# Minibinder mutations against endoribonuclease YbeY

The target is endoribonuclease YbeY from Verrucomicrobiota.

Target sequence: MTEKPNEQKRIQANNLCPKLRYDESEIEKLIQTLDRAGAFDAPAGELSIAFVDKDYIAQLHDQFMDDPTPTDVITFPGDPDFDQAGEIIVCPQVAQEYAQKANLSFSDELGLYLIHGYLHLCGFDDIADSDRAQMRLAEQQALEIARSANALPKFNLK

Starting binder sequence: MKRKRSFILLLLKMLFNFPEEEIDKEFEKFIKEVAEELGDEKFVEYLKKKFEELKKEALAVRRKKQ

In silico complex, binder last:
């Protein structure tokens, strides 16, 4: 049994969305809860999470994916040789708009975006229909794990 | 004390906002500053590797749009 390299801090969060409020320790709890459950092949190392505004994430999507459509989550793989798990970039404004339209909780929607990015780094994908079905099943499993541990973060967007 | 900046976003900003011929020069200035600030040679090597990967992806997209 191998101890995790840095159990005191797994994530590094950077908030480029000034109206967003959160407690980073709650995000840390989410990610460590998913790690400890062992249901996914999560890469070890530091996980970087960035919250960005809608214009910035659309620019990233267009410039790196040749797809100007709005997107909610972008991930960049890390490298285990350098103790880097990867990067998750999410847009709280996209989460809020979707949650409002669907009559869902903003915190739940943004938390799901973080889970989605985490699962991408674990090797799940959602381009092909069959891969998307597996991603959705993994998301439900991750949500249940997090809910059972009371590890879903609370987010506020002013 | 951990890093307070998203270095991936800083790399992406560089790739978006500079002409192709200036990107490497701007990265060298940036990575020198990071090396002095953090003193973490392993992380600096990671950023060098990630920069080259992201640059290749960005240039591929630029060429398709031309």
């Amino acid at each position: 049994m191998t101890e995790k390299p840095n159990e005191q801090k797994r994530i590094q969060a950077n908030n480029l969305c000034p109206k967003l409020r959160y407690d980073e320790s709650e995000i840390e709890k989410l990610i460590q809860t998913l790690d400890r459950a062992g249901a996914f092949d999560a890469p070890a190392g530091e996980l970087s999470i960035a919250f960005v505004d809608k214009d910035y994430i659309a620019q990233l999507h267009d410039q790196f994916m040749d797809d100007p459509t709005p997107t909610d989550v972008i991930t960049f793989p890390g490298d285990p040789d350098f103790d880097q798990a990867g990067e998750i970039i999410v847009c709280p404004q996209v989460a809020q708009e979707y949650a409002q339209k669907a009559n869902l909780s903003f915190s739940d929607e943004l938390g799901l975006y973080l889970i989605h990015g985490y699962l991408h780094l674990c090797g799940f994908d959602d381009i092909a229909d069959s891969d998307r079905a597996q991603m959705r099943l993994a998301e439900q499993q991750a949500l249940e794990i997090a809910r059972s541990a009371n590890a879903l973060p609370k987010f506020n967007l002013k | 004390m951990k890093r307070k900046r998203s270095f991936i976003l800083l790399l992406l900003k560089m790739l978006f906002n500079f002409p192709e011929e200036e990107i490497d020069k701007e990265f060298e200035k940036f990575i020198k500053e990071v090396a002095e600030e953090l003193g973490d040679e392993k992380f600096v090597e990671y950023l060098k590797k990630k920069f080259e990967e992201l640059k290749k992806e960005a240039l591929a997209v630029r060429r398709k749009k031309q």

All structures and binding outcomes described here are computational predictions, and none has been measured.

## 1. Phe43→Glu

Phe43, in the binder's third helix, rested against Gln84 in a target loop. The Glu mutant scored about level with its parent, the starting design, and was not kept.

Glu43 made no lasting contact with the target, while binder Lys42 gained a hydrogen bond to the backbone of target Asp81. Either the aromatic contact contributed little, or the neighboring bond made up for its loss.

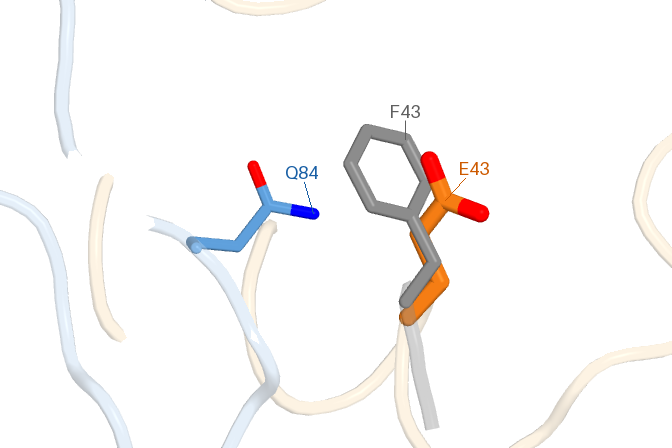
Phe43→Glu beside target Gln84, with the old side chain in gray, the new one in orange and target residues in blue. In every panel, a dashed line is a polar contact in that particular model; the discussion ignores those that don't recur across predictions.

## 2. Lys65→Arg

Near the end of binder helix 3, Lys65 formed a salt bridge with target Asp62 and a hydrogen bond to its backbone. Arg was predicted to boost binding, and this mutant became the parent.

Arg65 preserved both interactions and added a salt bridge to target Asp66. Its broad guanidinium group probably spans the neighboring carboxylates more readily than the compact amino group of Lys.

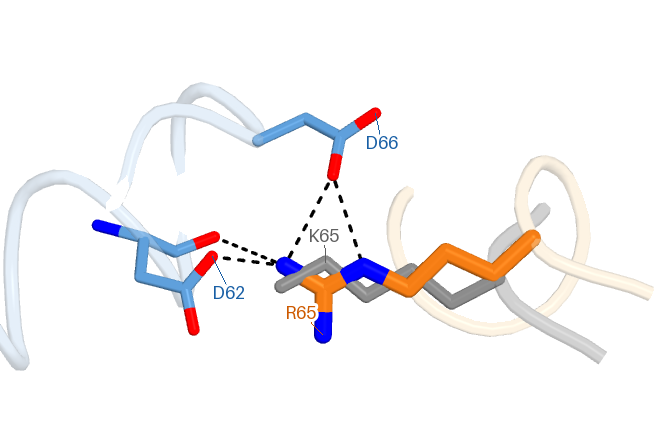
Lys65→Arg with target Asp62 and Asp66.

## 3. Lys42→Ala

In the new parent, Lys42 of helix 3 lay along target Phe82, hydrogen-bonded to the backbone of Asp81 and paired with Asp83. The Ala mutant was expected to be a weaker binder and was set aside.

Ala42 only grazed Phe82. Lys appears to suit this acidic target loop because its hydrocarbon stem can cover the ring while its charged tip reaches the polar groups, and a methyl group does neither well.

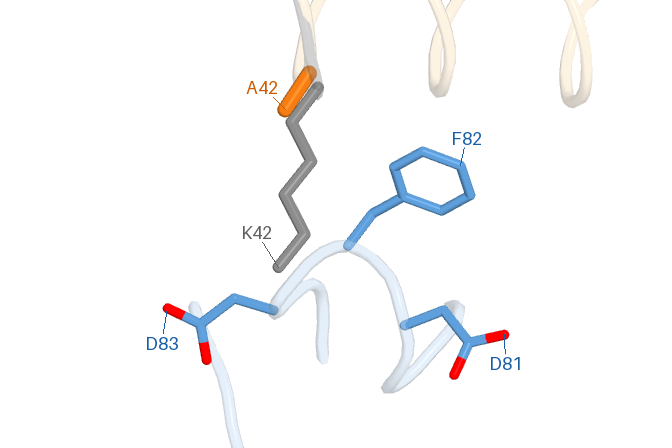
Lys42→Ala with target Asp81, Phe82 and Asp83.

## 4. Glu45→Met + Leu54→Trp

Both positions lie in binder helix 3, where Glu45 brushed target Phe82 and Leu54 sat against target Phe64 and Phe76. The double mutant scored far above the parent and replaced it, so both mutations were carried forward.

Met45 settled against Phe82, and Trp54 engaged the same phenylalanines as Leu had. Binder Tyr46 picked up a contact with target Gly78, while binder Leu9, Ala58 and Val61 lost contacts with target Ile89, Phe64 and Gln63, respectively. Met plausibly helped by replacing a negative charge near an acidic loop with a nonpolar chain, and Trp by offering a broader face to the aromatic rings. Neither was tested alone, so the gain belongs to the pair.

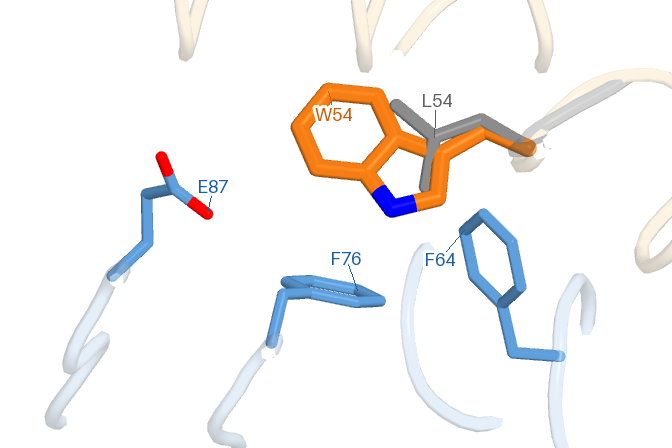
Leu54→Trp with target Phe64, Phe76 and Glu87.

## 5. Leu12→Val

Leu12, in binder helix 1, reached into a hydrophobic patch formed by target Leu60, Phe64 and Phe76. Predicted affinity was much lower with Val, and the parent was retained.

Val12 touched target Tyr56 and Leu60 but neither phenylalanine. The shorter side chain probably left the patch underfilled, and its branching close to the backbone is also less favorable in a helix.

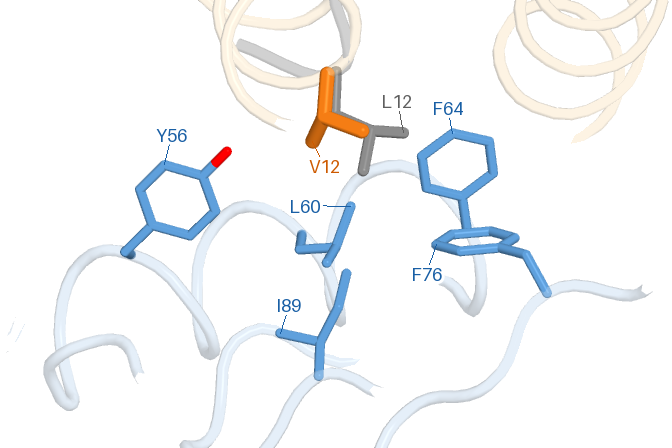
Leu12→Val among target Tyr56, Leu60, Phe64, Phe76 and Ile89.

## 6. Lys50→Arg

From helix 3, binder Lys50 donated a hydrogen bond to the backbone of target Pro77. Arg was expected to reduce affinity sharply and was not adopted.

Arg50 kept that bond and even added a salt bridge to target Glu87, although binder Tyr46 lost its contact with target Gly78. These contacts do not readily explain so large a drop. The bulkier group may have disturbed Tyr46, which also bonded to Glu87 in the parent.

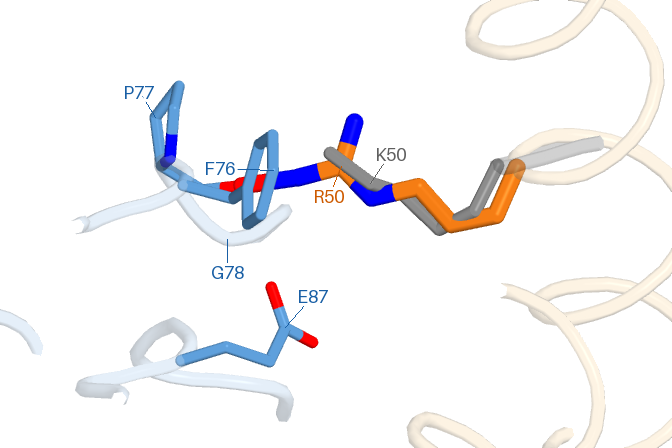
Lys50→Arg near target Phe76, Pro77, Gly78 and Glu87.

## 7. Leu9→Tyr

Leu9 of binder helix 1 nestled among target Leu16, Ala50, Val52 and Tyr56, and its backbone hydrogen-bonded to Tyr56. The Tyr mutant scored far below the parent and was discarded.

No reliable bound arrangement emerged, so its contacts could not be assigned. This largely nonpolar pocket may have lacked room for a rigid ring, or a partner for its hydroxyl group.

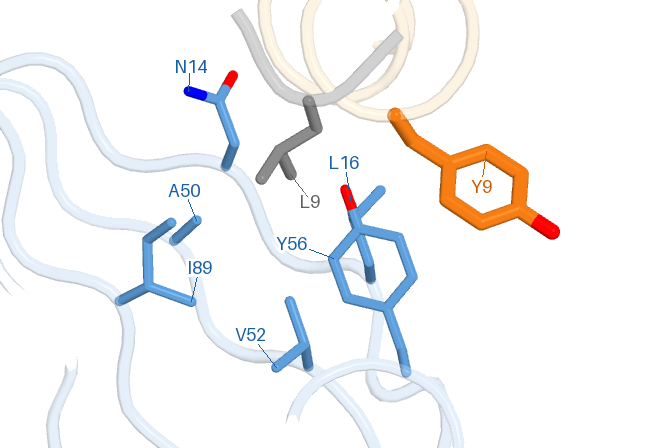
Leu9→Tyr with target Leu16, Ala50, Val52, Tyr56 and Ile89.

## 8. Leu9→Lys + Lys42→Arg

This mutant altered Leu9 in the same pocket, together with Lys42, which contacted target Phe82 and Asp83 in the parent. The pair was predicted to diminish binding greatly, and neither mutation was kept.

The binder could not be placed with confidence. Burying a charge where Leu9 had been is a likely cause, consistent with the pocket's poor tolerance of Tyr. Arg42 was never tested alone, however, and may have contributed.

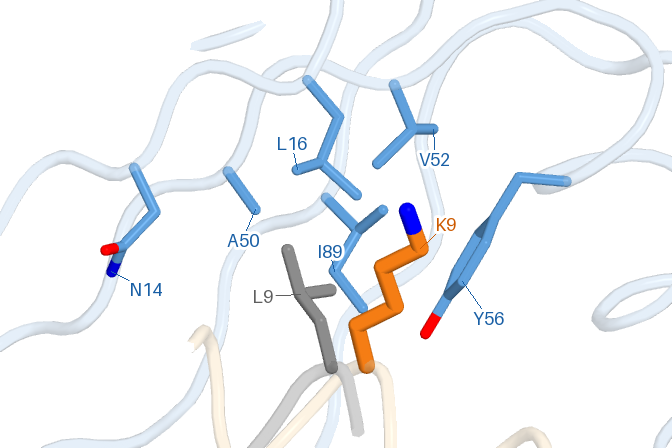
Leu9→Lys overlaid on the parent's pose, with target Leu16, Ala50, Val52, Tyr56 and Ile89.

## 9. Tyr46→Phe

Tyr46 of binder helix 3 lay against target Gly78, Asp79, Phe82 and Gln84 and formed a hydrogen bond with Glu87. With Phe in its place, the design was expected to be a far weaker binder, and the parent stood.

The prediction gave no dependable pose. Since Phe differs from Tyr only by the hydroxyl group, the bond to Glu87 may have been important for seating the ring against the target loop.

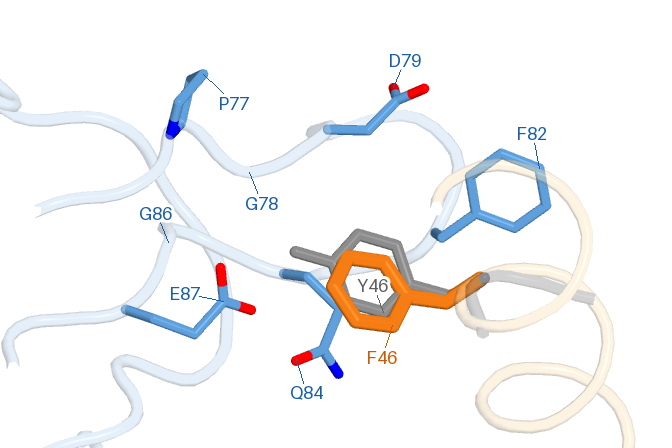
Tyr46→Phe overlaid on the parent's pose, with target Gly78, Asp79, Phe82, Gln84 and Glu87.

## 10. Lys42→Phe + Trp54→Arg

In the parent, binder Lys42 engaged target Phe82 and Asp83, while Trp54 covered target Phe64 and Phe76. Predicted affinity fell steeply for the double mutant, which went no further.

Its position on the target was too uncertain to interpret. Phe42 could not form the salt bridge, and Arg54 put a charge where an aromatic surface had met hydrophobic residues. Either change could have been costly, and their effects cannot be separated.

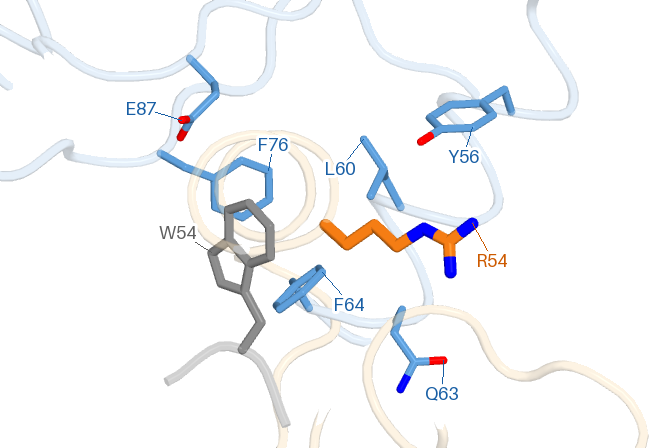
Trp54→Arg overlaid on the parent's pose, with target Leu60, Phe64, Phe76 and Glu87.

## 11. Phe16→Val + Tyr46→Phe

Phe16 of binder helix 1 leaned on Tyr56, Gln59 and Leu60 of a target helix, while Tyr46 joined the loop around target Phe82 to Glu87. This combination scored far below the parent and was dropped.

Val16 touched target Gln59 and Gln63, losing Tyr56 and Leu60. Phe46 stayed against Asp79, Phe82 and Gln84 but lost Gly78 and the bond to Glu87. Binder Leu9 and Ala58 also lost contact with target Tyr56 and Gln63, respectively. Because Tyr46→Phe alone had already caused a large predicted loss, the effect of Val16 remained unclear.

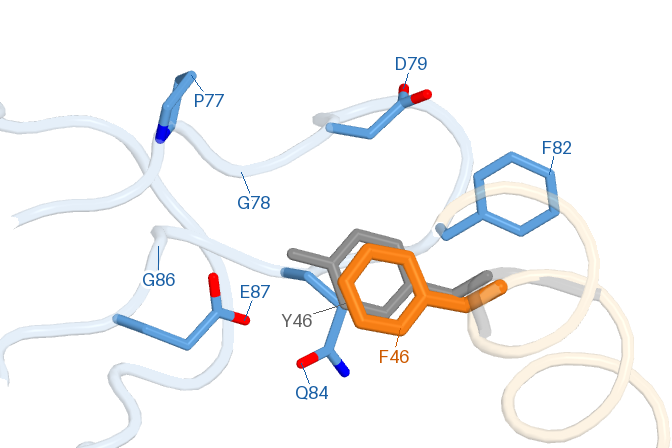
Tyr46→Phe with target Gly78, Asp79, Phe82, Gln84 and Glu87.

## 12. Ala58→Val

Ala58, in the later part of binder helix 3, touched target Gln63. Val left predicted affinity essentially unchanged, so Ala was retained.

Val58 contacted both Gln63 and Phe64 of the target, and binder Arg62 gained a hydrogen bond to Gln63. There seemed to be room for a slightly larger side chain, though the added contacts brought no clear benefit.

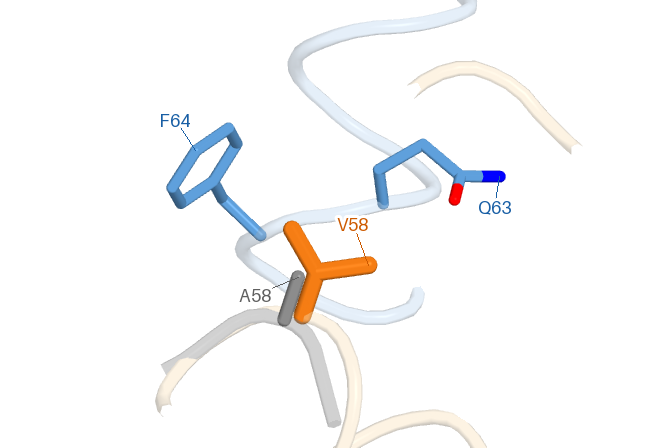
Ala58→Val beside target Gln63 and Phe64.

## 13. Lys42→Gly

This mutation removed the binder side chain that lay on target Phe82 and paired with Asp83. It was expected to reduce affinity severely and was not carried forward.

Gly42 had no persistent target contact, and the binder shifted position. As with Ala, losing the long, charged side chain probably loosened the hold on this loop. Gly may also have destabilized the helix, although the two mutants had different parents and cannot be compared directly.

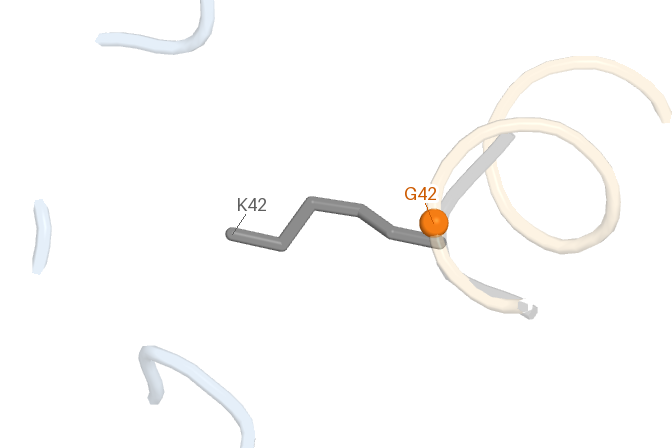
Lys42→Gly, with the parent overlaid on the mutant's pose and no target residue near enough to be drawn.

## 14. Lys50→Glu

Here the charge was reversed at binder Lys50, the hydrogen-bond donor to the backbone of target Pro77. The mutant scored far below the parent, and Lys stayed.

No trustworthy pose was obtained. Glu cannot donate that bond and would probably be repelled by target Asp79 and Glu87. Since Arg also fared badly, the site appears to depend on the size and shape of Lys as well as its charge.

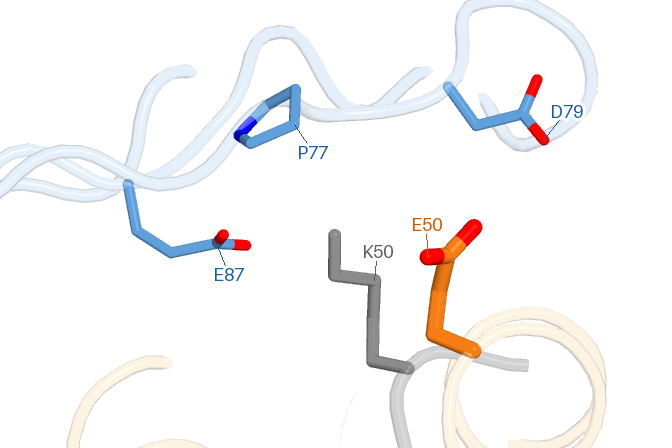
Lys50→Glu overlaid on the parent's pose, with target Pro77, Asp79 and Glu87.

## 15. Arg65→Ser

Binder Arg65 bridged target Asp62 and Asp66, rested against Asp66 and hydrogen-bonded to the backbone of Asp62. Ser was predicted to diminish binding substantially and was rejected.

The complex could not be modelled with confidence. Short and uncharged, Ser cannot make those salt bridges. Together with the earlier gain from Lys to Arg, this suggests that a long, basic side chain helps secure this end of helix 3.

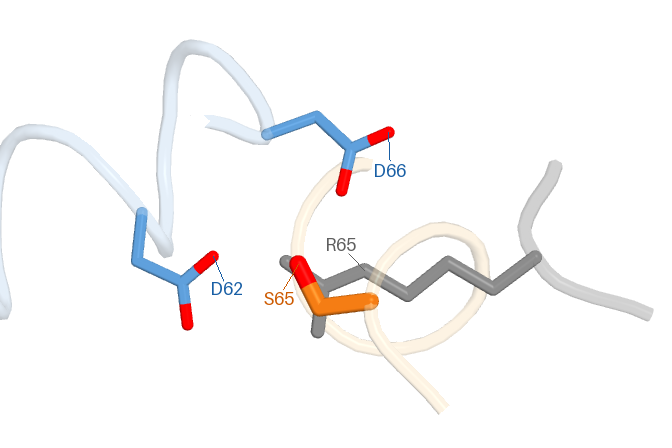
Arg65→Ser overlaid on the parent's pose, with target Asp62 and Asp66.

## 16. Phe7→Glu

Phe7, near the start of binder helix 1, had no regular contact with the target. The Glu mutant was expected to be a stronger binder than the parent and was kept.

Glu7 itself only skimmed target Asn14, but the pose changed. Binder Lys4 came to rest against target Gln12 and hydrogen-bonded to the backbone of Ala13, while the backbone of binder Arg5 bonded to Gln12. Binder Ile8 left target Glu87, and Leu9 left target Leu16 and Ala50. The benefit was probably indirect, arising from a repositioned helix 1, though the contacts do not show why Glu favored that arrangement.

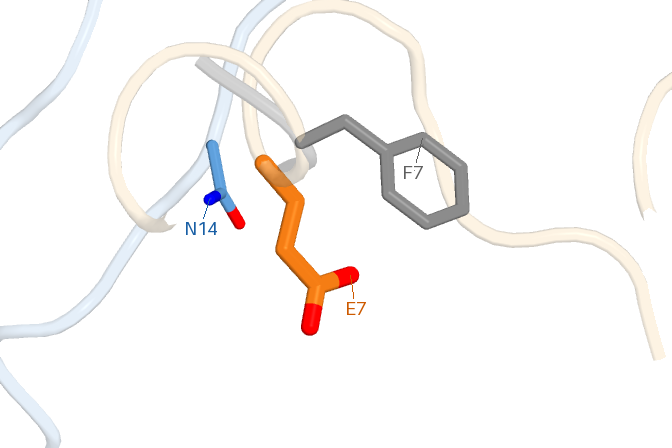
Phe7→Glu near target Asn14.

## The resulting design

The best design combined Phe7→Glu + Glu45→Met + Leu54→Trp + Lys65→Arg. It scored far above the starting binder, and its interface was predicted with confidence.

Final binder sequence: MKRKRSEILLLLKMLFNFPEEEIDKEFEKFIKEVAEELGDEKFVMYLKKKFEEWKKEALAVRRKRQ

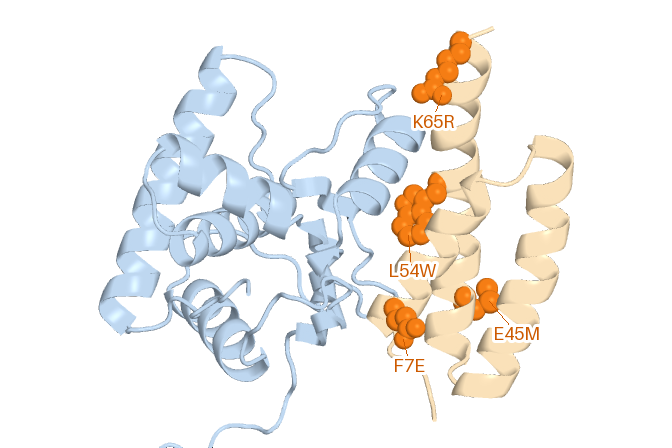
The final complex, with the target in pale blue, the binder in pale orange and the side chains that differ from the start as orange spheres.

## What the predictions favor against YbeY

Along binder helix 3, the predictions favor Lys42, Tyr46 and Lys50 against the target stretch from Pro77 to Gln84, and Arg65 against target Asp62 and Asp66. Nonpolar Met45 on target Phe82 and aromatic Trp54 on Phe64 and Phe76 are favored as a pair. Binder positions 43 and 58 tolerated the substitutions tried.

On helix 1, Glu is favored over Phe at position 7, and Leu suits the pocket around target Leu16, Ala50 and Tyr56. In the final pose, this helix had slipped by about one residue: binder Leu10 filled that pocket, Lys13 lay against target Leu60 and Phe76 and paired with Glu87, and Phe16 met target Phe64. The preferences for Leu at positions 9 and 12 came from the earlier pose and may not transfer.

The predictions argue against shortening binder residues 42 or 65, removing the Tyr46 hydroxyl, replacing Lys50 with Arg or Glu, underfilling the target's hydrophobic patch, or putting a bulky polar or charged group in the leucine pocket.